Mutations in a minibinder against a mycobacterial acetyltransferase

The binder covers a surface of a Mycobacterium acetyltransferase built mostly from strands and their adjoining loops, where hydrophobic side chains lie beside charged ones and exposed backbone. The starting design is a four-helix minibinder of 84 residues. However plausible they look, all structures and binding effects here are predictions, not measurements.

Target sequence: MAVDGSAIRGLATTGLSRDTELSNFGELRAIYVDPEHVCTGVGRLLMTAARERLWRVGVTAAVLWVLDGNARARRFYERDGWNFDGTRRTEIIGDTPVDQMRYRCSLT

Starting binder sequence: SKVMNELMKKLNALLETYEETKSVKKVKKQAEKVVKEFEKKATPFQIKVLKALFDRLIETLENKPEKYLEAFEWVAERINIVFA

Predicted complex (target, then binder):
Amino acid sequence: MAVDGSAIRGLATTGLSRDTELSNFGELRAIYVDPEHVCTGVGRLLMTAARERLWRVGVTAAVLWVLDGNARARRFYERDGWNFDGTRRTEIIGDTPVDQMRYRCSLT
Amino acid sequence: SKVMNELMKKLNALLETYEETKSVKKVKKQAEKVVKEFEKKATPFQIKVLKALFDRLIETLENKPEKYLEAFEWVAERINIVFA
Repeated sequence: MAVDGSAIRGLATTGLSRDTELSNFGELRAIYVDPEHVCTGVGRLLMTAARERLWRVGVTAAVLWVLDGNARARRFYERDGWNFDGTRRTEIIGDTPVDQMRYRCSLT
Repeated sequence: SKVMNELMKKLNALLETYEETKSVKKVKKQAEKVVKEFEKKATPFQIKVLKALFDRLIETLENKPEKYLEAFEWVAERINIVFA
């Protein structure tokens, strides 16, 4: 995990999409806000910076995965310009199925 | 979410413990305390997944310590999905 500067307010991790059918897509893999800075707008700033970072490396679209049953998180991403692209997956973690939906965002 | 952000902070603390001590035993003990702490803050589904994520992390630290950063990243990604 990457941490910038002495005023650590949060982290967003990105990379190229690992989905074989998505050529030259980016991926937002995790976003985290230091608990001392929760509800200060840092999450939106981290999201904006993550998309800008992906844009600078040459990708023009990005994906993320969100839990199927988490309506609050889905609404948050939708308000930030992400849309469900129709793709779902079930990842078995331990013995627990974790149903996920893929969301996309244009970076242009 | 507030719970996800608190949990990510705890995960980062586990990483720091490992980088400072290289002790899988200390990381495992600390991870068990994190699970206990979050049992009242998270759903049974979330706790079940968290236990499994930490089990996989510990297994990687024991068997493939050179991949520890990848293991912590893998856990962080799933915490983001499950606790968002």

At the start, binder helix 1 lies against target Tyr32, Val33, Pro35 and Val38. Helix 3 covers target Leu67, Ile93 and Thr96. Helix 4 reaches target Ala30, Trp65 and Leu67 and forms salt bridges with Arg18 and Glu91. Each candidate is made from the running best, initially the starting design, and its mutations carry forward only if it improves on that design.

The first candidate carries S1T/K9M/V49R/E77L, and its predicted engagement of the target wanes sharply. It cannot be placed reliably on the target, so only the old contacts offer clues. Binder Val49 rests on target Ile93 and Thr96, Glu77 pairs with target Arg18, Lys9 touches target Pro35, and Ser1 has no regular partner. Crowding a charge into a hydrophobic patch and removing a salt bridge could both hurt, but the effects cannot be separated.

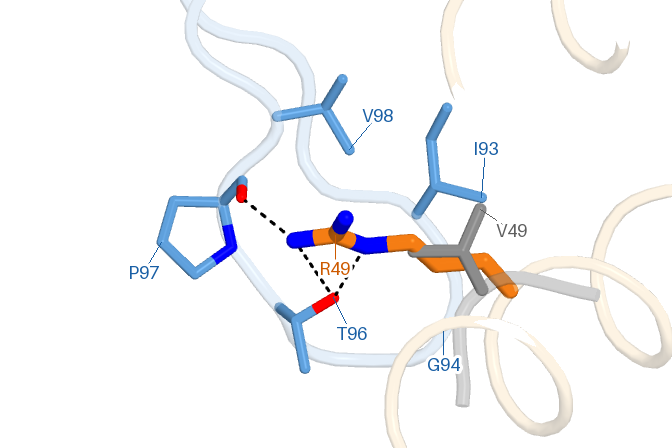
V49R near target Ile93, Thr96 and Val98, with the old side chain gray, the new one orange and target residues blue. The close-ups each come from a single predicted structure, whose polar contacts are dashed; the text counts only contacts that most of the models share.

Predicted affinity after K2L/N12F/A52G/A84G stands above that of the running best. Binder Leu2 and Phe12 meet target Pro35 and Tyr32 respectively, where their polar predecessors make no lasting contact. Gly52 gives up most of alanine's contact with target Ile93, and Gly84 keeps the backbone hydrogen bond to target Asn70. Elsewhere, binder Glu6 reaches Pro35 and binder Val49 reaches Val98, while binder Lys48 loses its salt bridge to Asp95. Broader nonpolar contact may explain the gain, though no single mutation can be credited. All four carry forward.

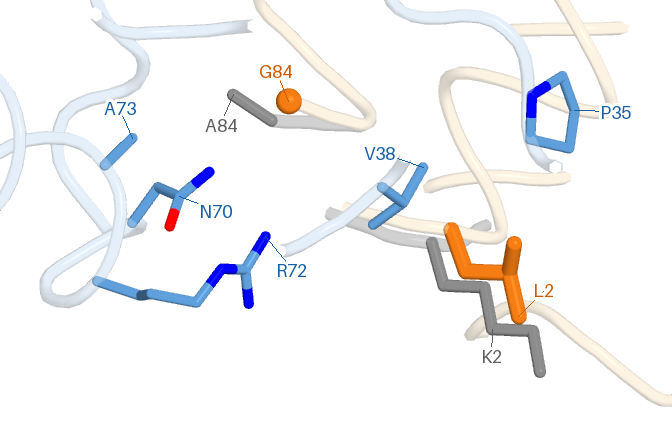
A84G and K2L with target Pro35, Val38, Asn70, Arg72 and Ala73.

Against the running best, M8R/K22G/V24A/F45Y is predicted to give a poorer binder. Binder residue 8 leaves target Tyr32 for Leu11, and Tyr45 trades contact with target Leu67 for a hydrogen bond to the Pro97 backbone. Positions 22 and 24 stay off the interface. Binder Asn5 also loses its hold on target Val33 and Val38, so a disturbed helix 1 is one possible cause.

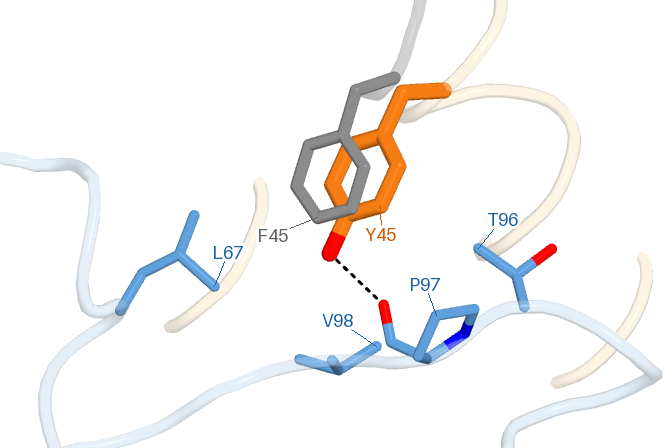
F45Y beside target Leu67, Thr96, Pro97 and Val98.

Modelled engagement by the N5P variant persists about unchanged. Binder Asn5 touches target Tyr32, Val33, Pro35 and Val38 and hydrogen bonds to the Val33 backbone. Proline keeps only Pro35 and Val38, and binder Leu2 slips off Pro35. The hydrogen bond appears dispensable, perhaps because a compact ring suits this nonpolar spot. Asn5 stays.

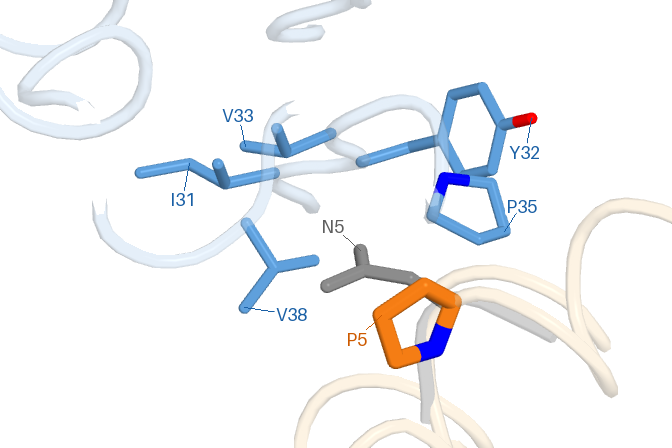
N5P facing target Tyr32, Val33, Pro35 and Val38.

Computed affinity after V82P falls far below that of the running best. Binder Val82 only grazes target Leu67 and Val98, and proline still grazes Leu67, so little changes locally. Proline lacks the amide hydrogen that a helix needs and probably distorts the end of helix 4. Across the interface, binder Asn5 and Glu6 also lose packing contacts.

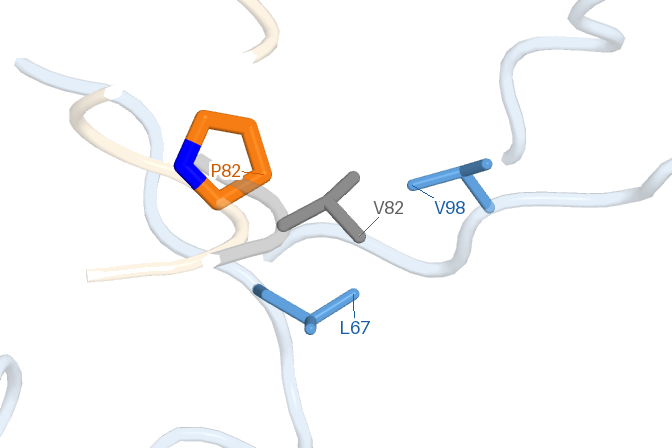
V82P next to target Leu67 and Val98.

Compared with the running best, F12W is predicted to weaken binding. Binder Phe12 lies against target Tyr32, whereas tryptophan finds no stable partner, although binder Phe45 gains contact with target Val98. The larger ring may fit poorly here.

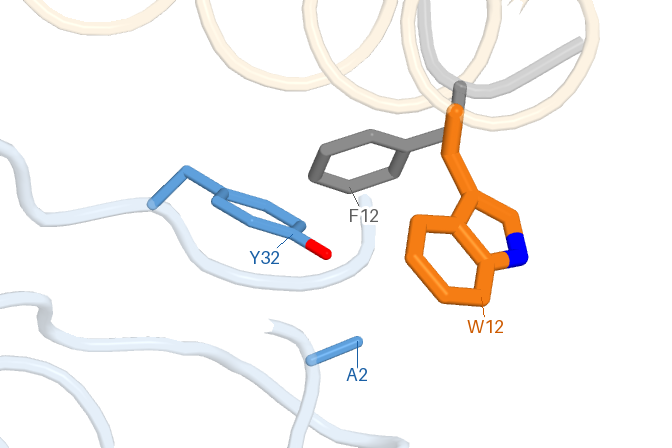
F12W with target Ala2 and Tyr32.

With F12Y, predicted engagement holds roughly steady. Tyrosine also loses the contact with target Tyr32, so that loss alone cannot explain the tryptophan result. Here binder Lys9 moves onto Tyr32 and may compensate. The running best keeps Phe12.

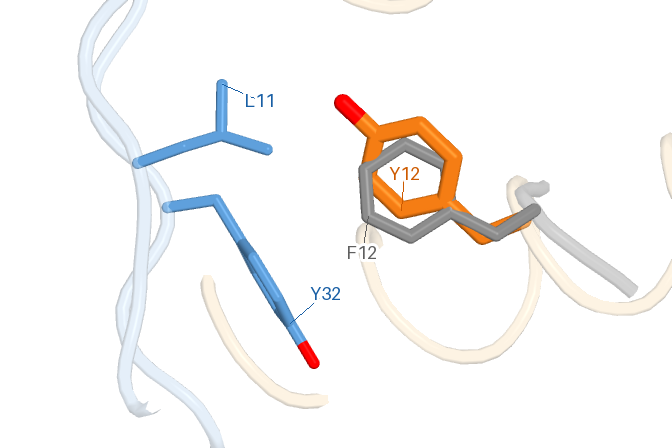
F12Y with target Leu11 and Tyr32.

Expected affinity after N5K stands far below that of the running best. The lysine forms a salt bridge with target Asp34 but gives up asparagine's contacts with Val33 and Val38. The binder shifts, taking its Met8 and Phe12 off target Tyr32 and its Glu6 off Pro35. Since proline does without the Val33 hydrogen bond, displacement by the long, charged side chain is the likelier cause.

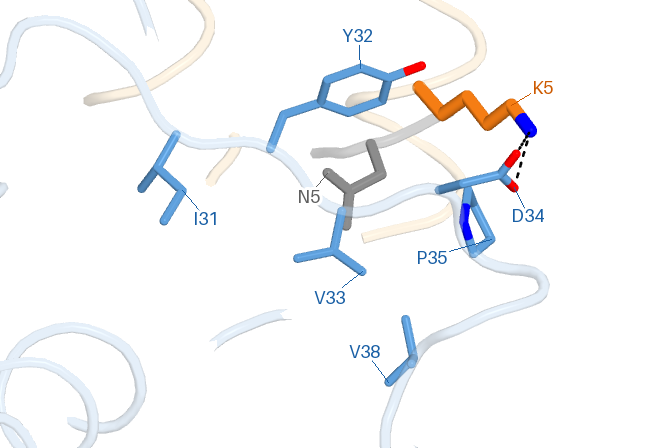
N5K among target Tyr32, Val33, Asp34, Pro35 and Val38.

Against the running best, I81E is predicted to make a much poorer binder. Binder Ile81 sits against target Trp65, Leu67 and Gln100. Glutamate keeps Trp65 and gains a salt bridge to target Arg89, a hydrogen bond to Gln100 and a backbone hydrogen bond with Leu67. However, it loses the packing against Leu67 and approaches the negative Glu91 of the target. The new polar bonds probably cannot repay the cost of removing water from a charge in this partly hydrophobic site.

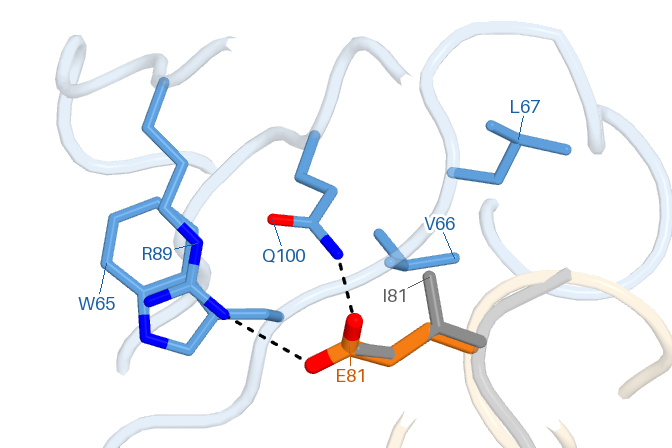
I81E with target Trp65, Leu67, Arg89 and Gln100.

Modelled engagement by the K9R/F45L/V49A/G84A variant wanes. Binder Arg9 touches target Pro35 as lysine does, but Leu45 loses target Thr96, and Ala49 hardly reaches target Ile93, Thr96 and Val98. Binder Ala84 lacks the hydrogen bond to target Asn70, although alanine makes it in the starting design. Thinner packing from helix 3 is a reasonable but unisolated explanation.

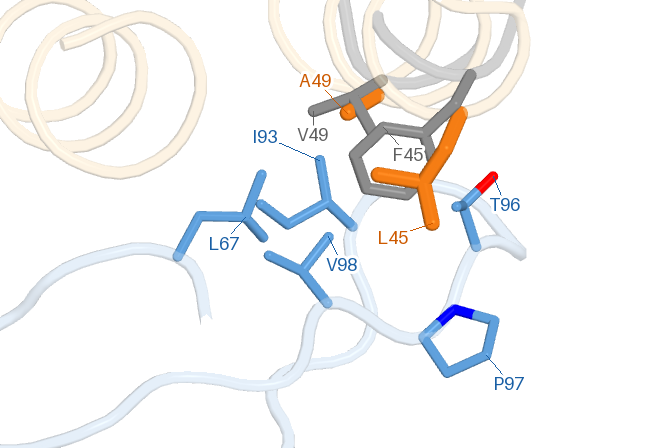
F45L and V49A over target Leu67, Ile93, Thr96 and Val98.

Predicted affinity after F12E is about level with that of the running best. Glutamate replaces ring packing with a hydrogen bond to target Tyr32, and binder Met4 also settles against that residue. Position 12 apparently need not be aromatic, but without a gain Phe12 remains.

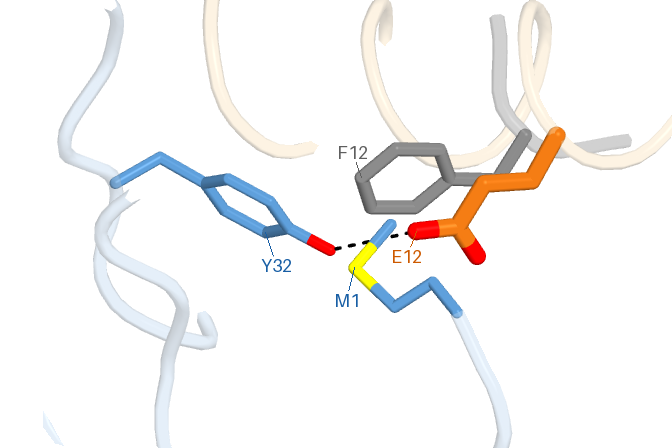
F12E near target Met1 and Tyr32.

K40S is predicted to leave binding essentially as it is. Neither lysine nor serine at this helix 2 position makes regular contact with the target, which fits the neutral result. The mutation is not kept.

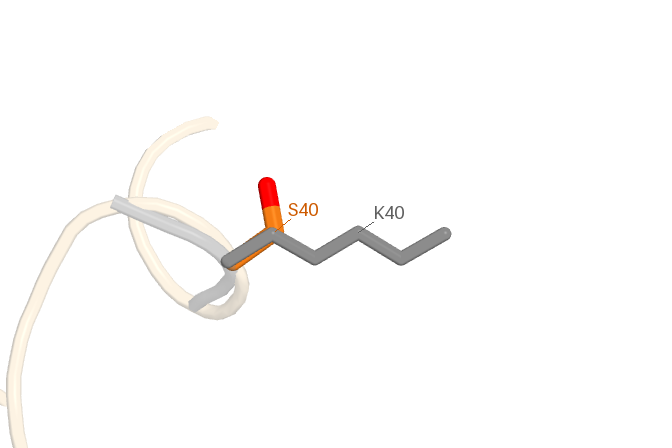
K40S, with no target residue close enough to draw.

Computed engagement by the L2D/K48Q/V49Y/V82Y variant drops steeply, and no dependable bound arrangement emerges. In the running best, binder Leu2 touches target Pro35 and Val49 fits against target Ile93, Thr96 and Val98, while Lys48 and Val82 only brush the surface. Aspartate removes a nonpolar side chain, and the tyrosines may be too bulky. As in the first candidate, a large residue at 49 is suspect but is not tested alone.

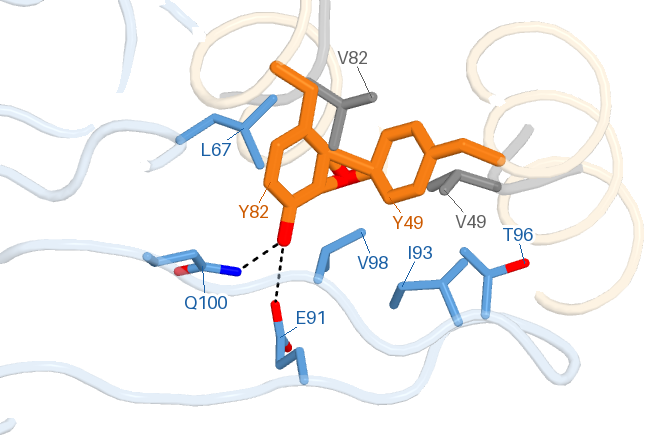
V49Y and V82Y with target Leu67, Ile93, Thr96, Val98 and Gln100.

Expected affinity after L53R lies far below that of the running best. Binder Leu53 rests on target Ile93, whereas the arginine variant has no trustworthy placement. This mutation acts alone, which suggests that the Ile93 patch tolerates a long, charged side chain poorly at this position.

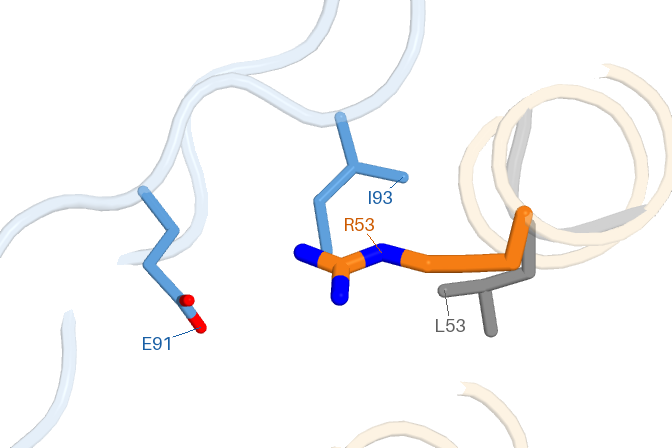
L53R laid onto the running best's pose, beside target Glu91 and Ile93.

Against the running best, E6M is predicted to give a better binder. Both glutamate and methionine at binder position 6 touch target Pro35, and no other contact changes. The contacts alone do not explain the gain, but an uncharged, flexible side chain plausibly suits the nonpolar proline ring better. Met6 carries forward.

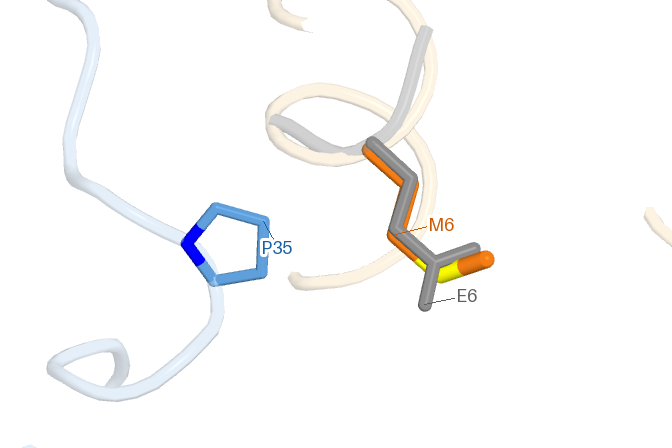
E6M beside target Pro35.

Predicted engagement by the A76L variant intensifies. Binder Ala76 scarcely reaches target Ala30, while the longer leucine settles against it, probably filling a gap beside this small residue. The gain comes even though binder Arg78 loses contact with target Ile93. Leu76 carries forward.

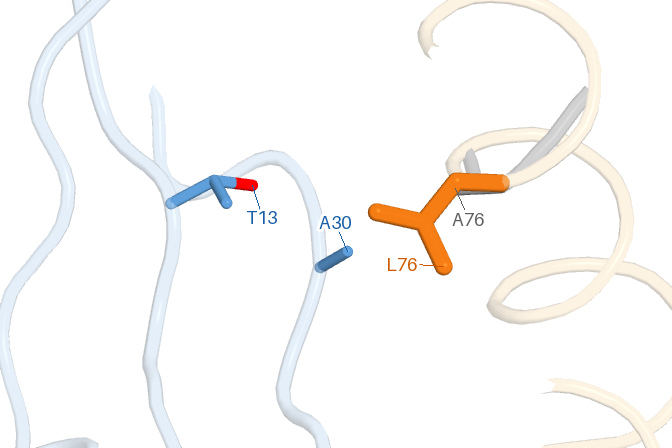
A76L with target Thr13 and Ala30.

Modelled affinity after G84N stands below that of the running best. Asparagine keeps glycine's backbone hydrogen bond to target Asn70 and adds hydrogen bonds to target Ile31 and Arg72. Meanwhile, binder Leu2 leaves target Pro35 and binder Asn5 leaves target Val33. The additions at the terminus may come at the expense of how helix 1 sits.

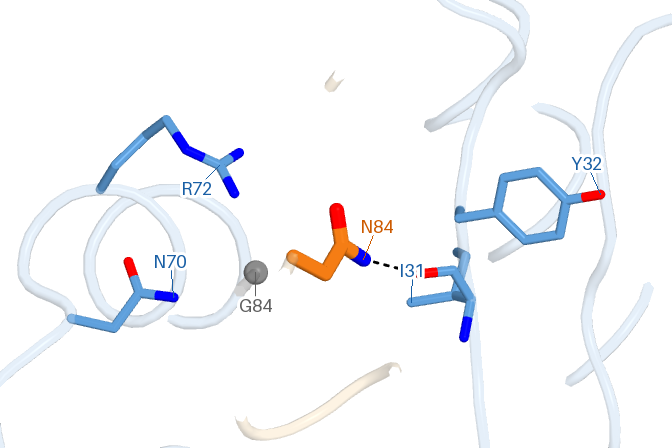
G84N among target Ile31, Tyr32, Asn70 and Arg72.

F45Y on its own is predicted to leave binding about unchanged. Tyrosine keeps target Thr96 and exchanges Leu67 for a hydrogen bond to the Pro97 backbone, while binder Glu73 gains a salt bridge to target Arg29. The trade looks even, and Phe45 stays. This hints that the earlier loss with M8R/K22G/V24A/F45Y involves the other mutations, although the background differs.

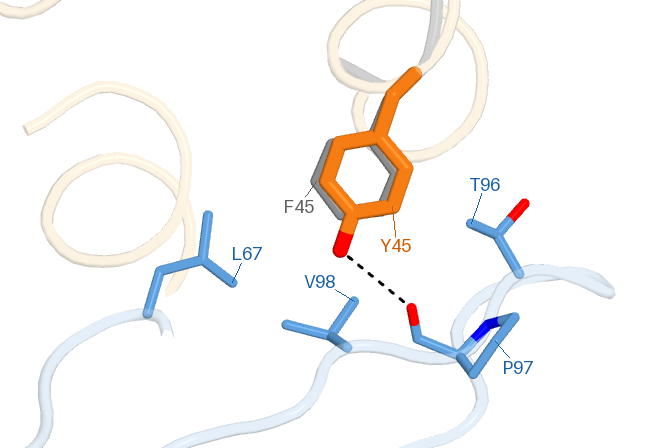
F45Y with target Leu67, Thr96, Pro97 and Val98.

The best design overall carries K2L/E6M/N12F/A52G/A76L/A84G. It is predicted to bind far better than the starting design, and its interface is modelled with confidence.

Final binder sequence: SLVMNMLMKKLFALLETYEETKSVKKVKKQAEKVVKEFEKKATPFQIKVLKGLFDRLIETLENKPEKYLEAFEWVLERINIVFG

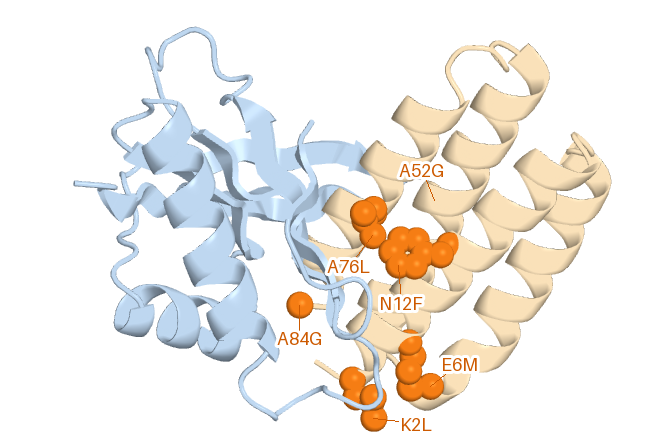
The final complex, with the target pale blue, the binder pale orange and side chains that differ from the start as orange spheres.

The predictions favor a hydrophobic center, with binder Ile81 against target Trp65 and Leu67, Val49 and Leu53 against target Ile93, and phenylalanine or tyrosine at 45 against target Thr96. They reward nonpolar additions around it, namely Met6 on target Pro35, Leu76 on target Ala30 and possibly Leu2. Binder Met8 and Phe12 cover target Tyr32, though position 12 also accepts tyrosine or glutamate. Position 5 suits compact asparagine or proline, and 84 suits glycine over asparagine. The best design retains salt bridges from binder Glu77 and Arg78 to target Arg18 and Glu91, and a hydrogen bond from binder Asn80 to the Ile31 backbone, none of them tested alone.

The predictions disfavor arginine at binder position 53, glutamate at 81, lysine at 5, proline at 82 and tryptophan at 12 and, less certainly, large size changes at 49. On this surface they generally favor well-fitted nonpolar contact over extra polar bonds that disturb existing packing.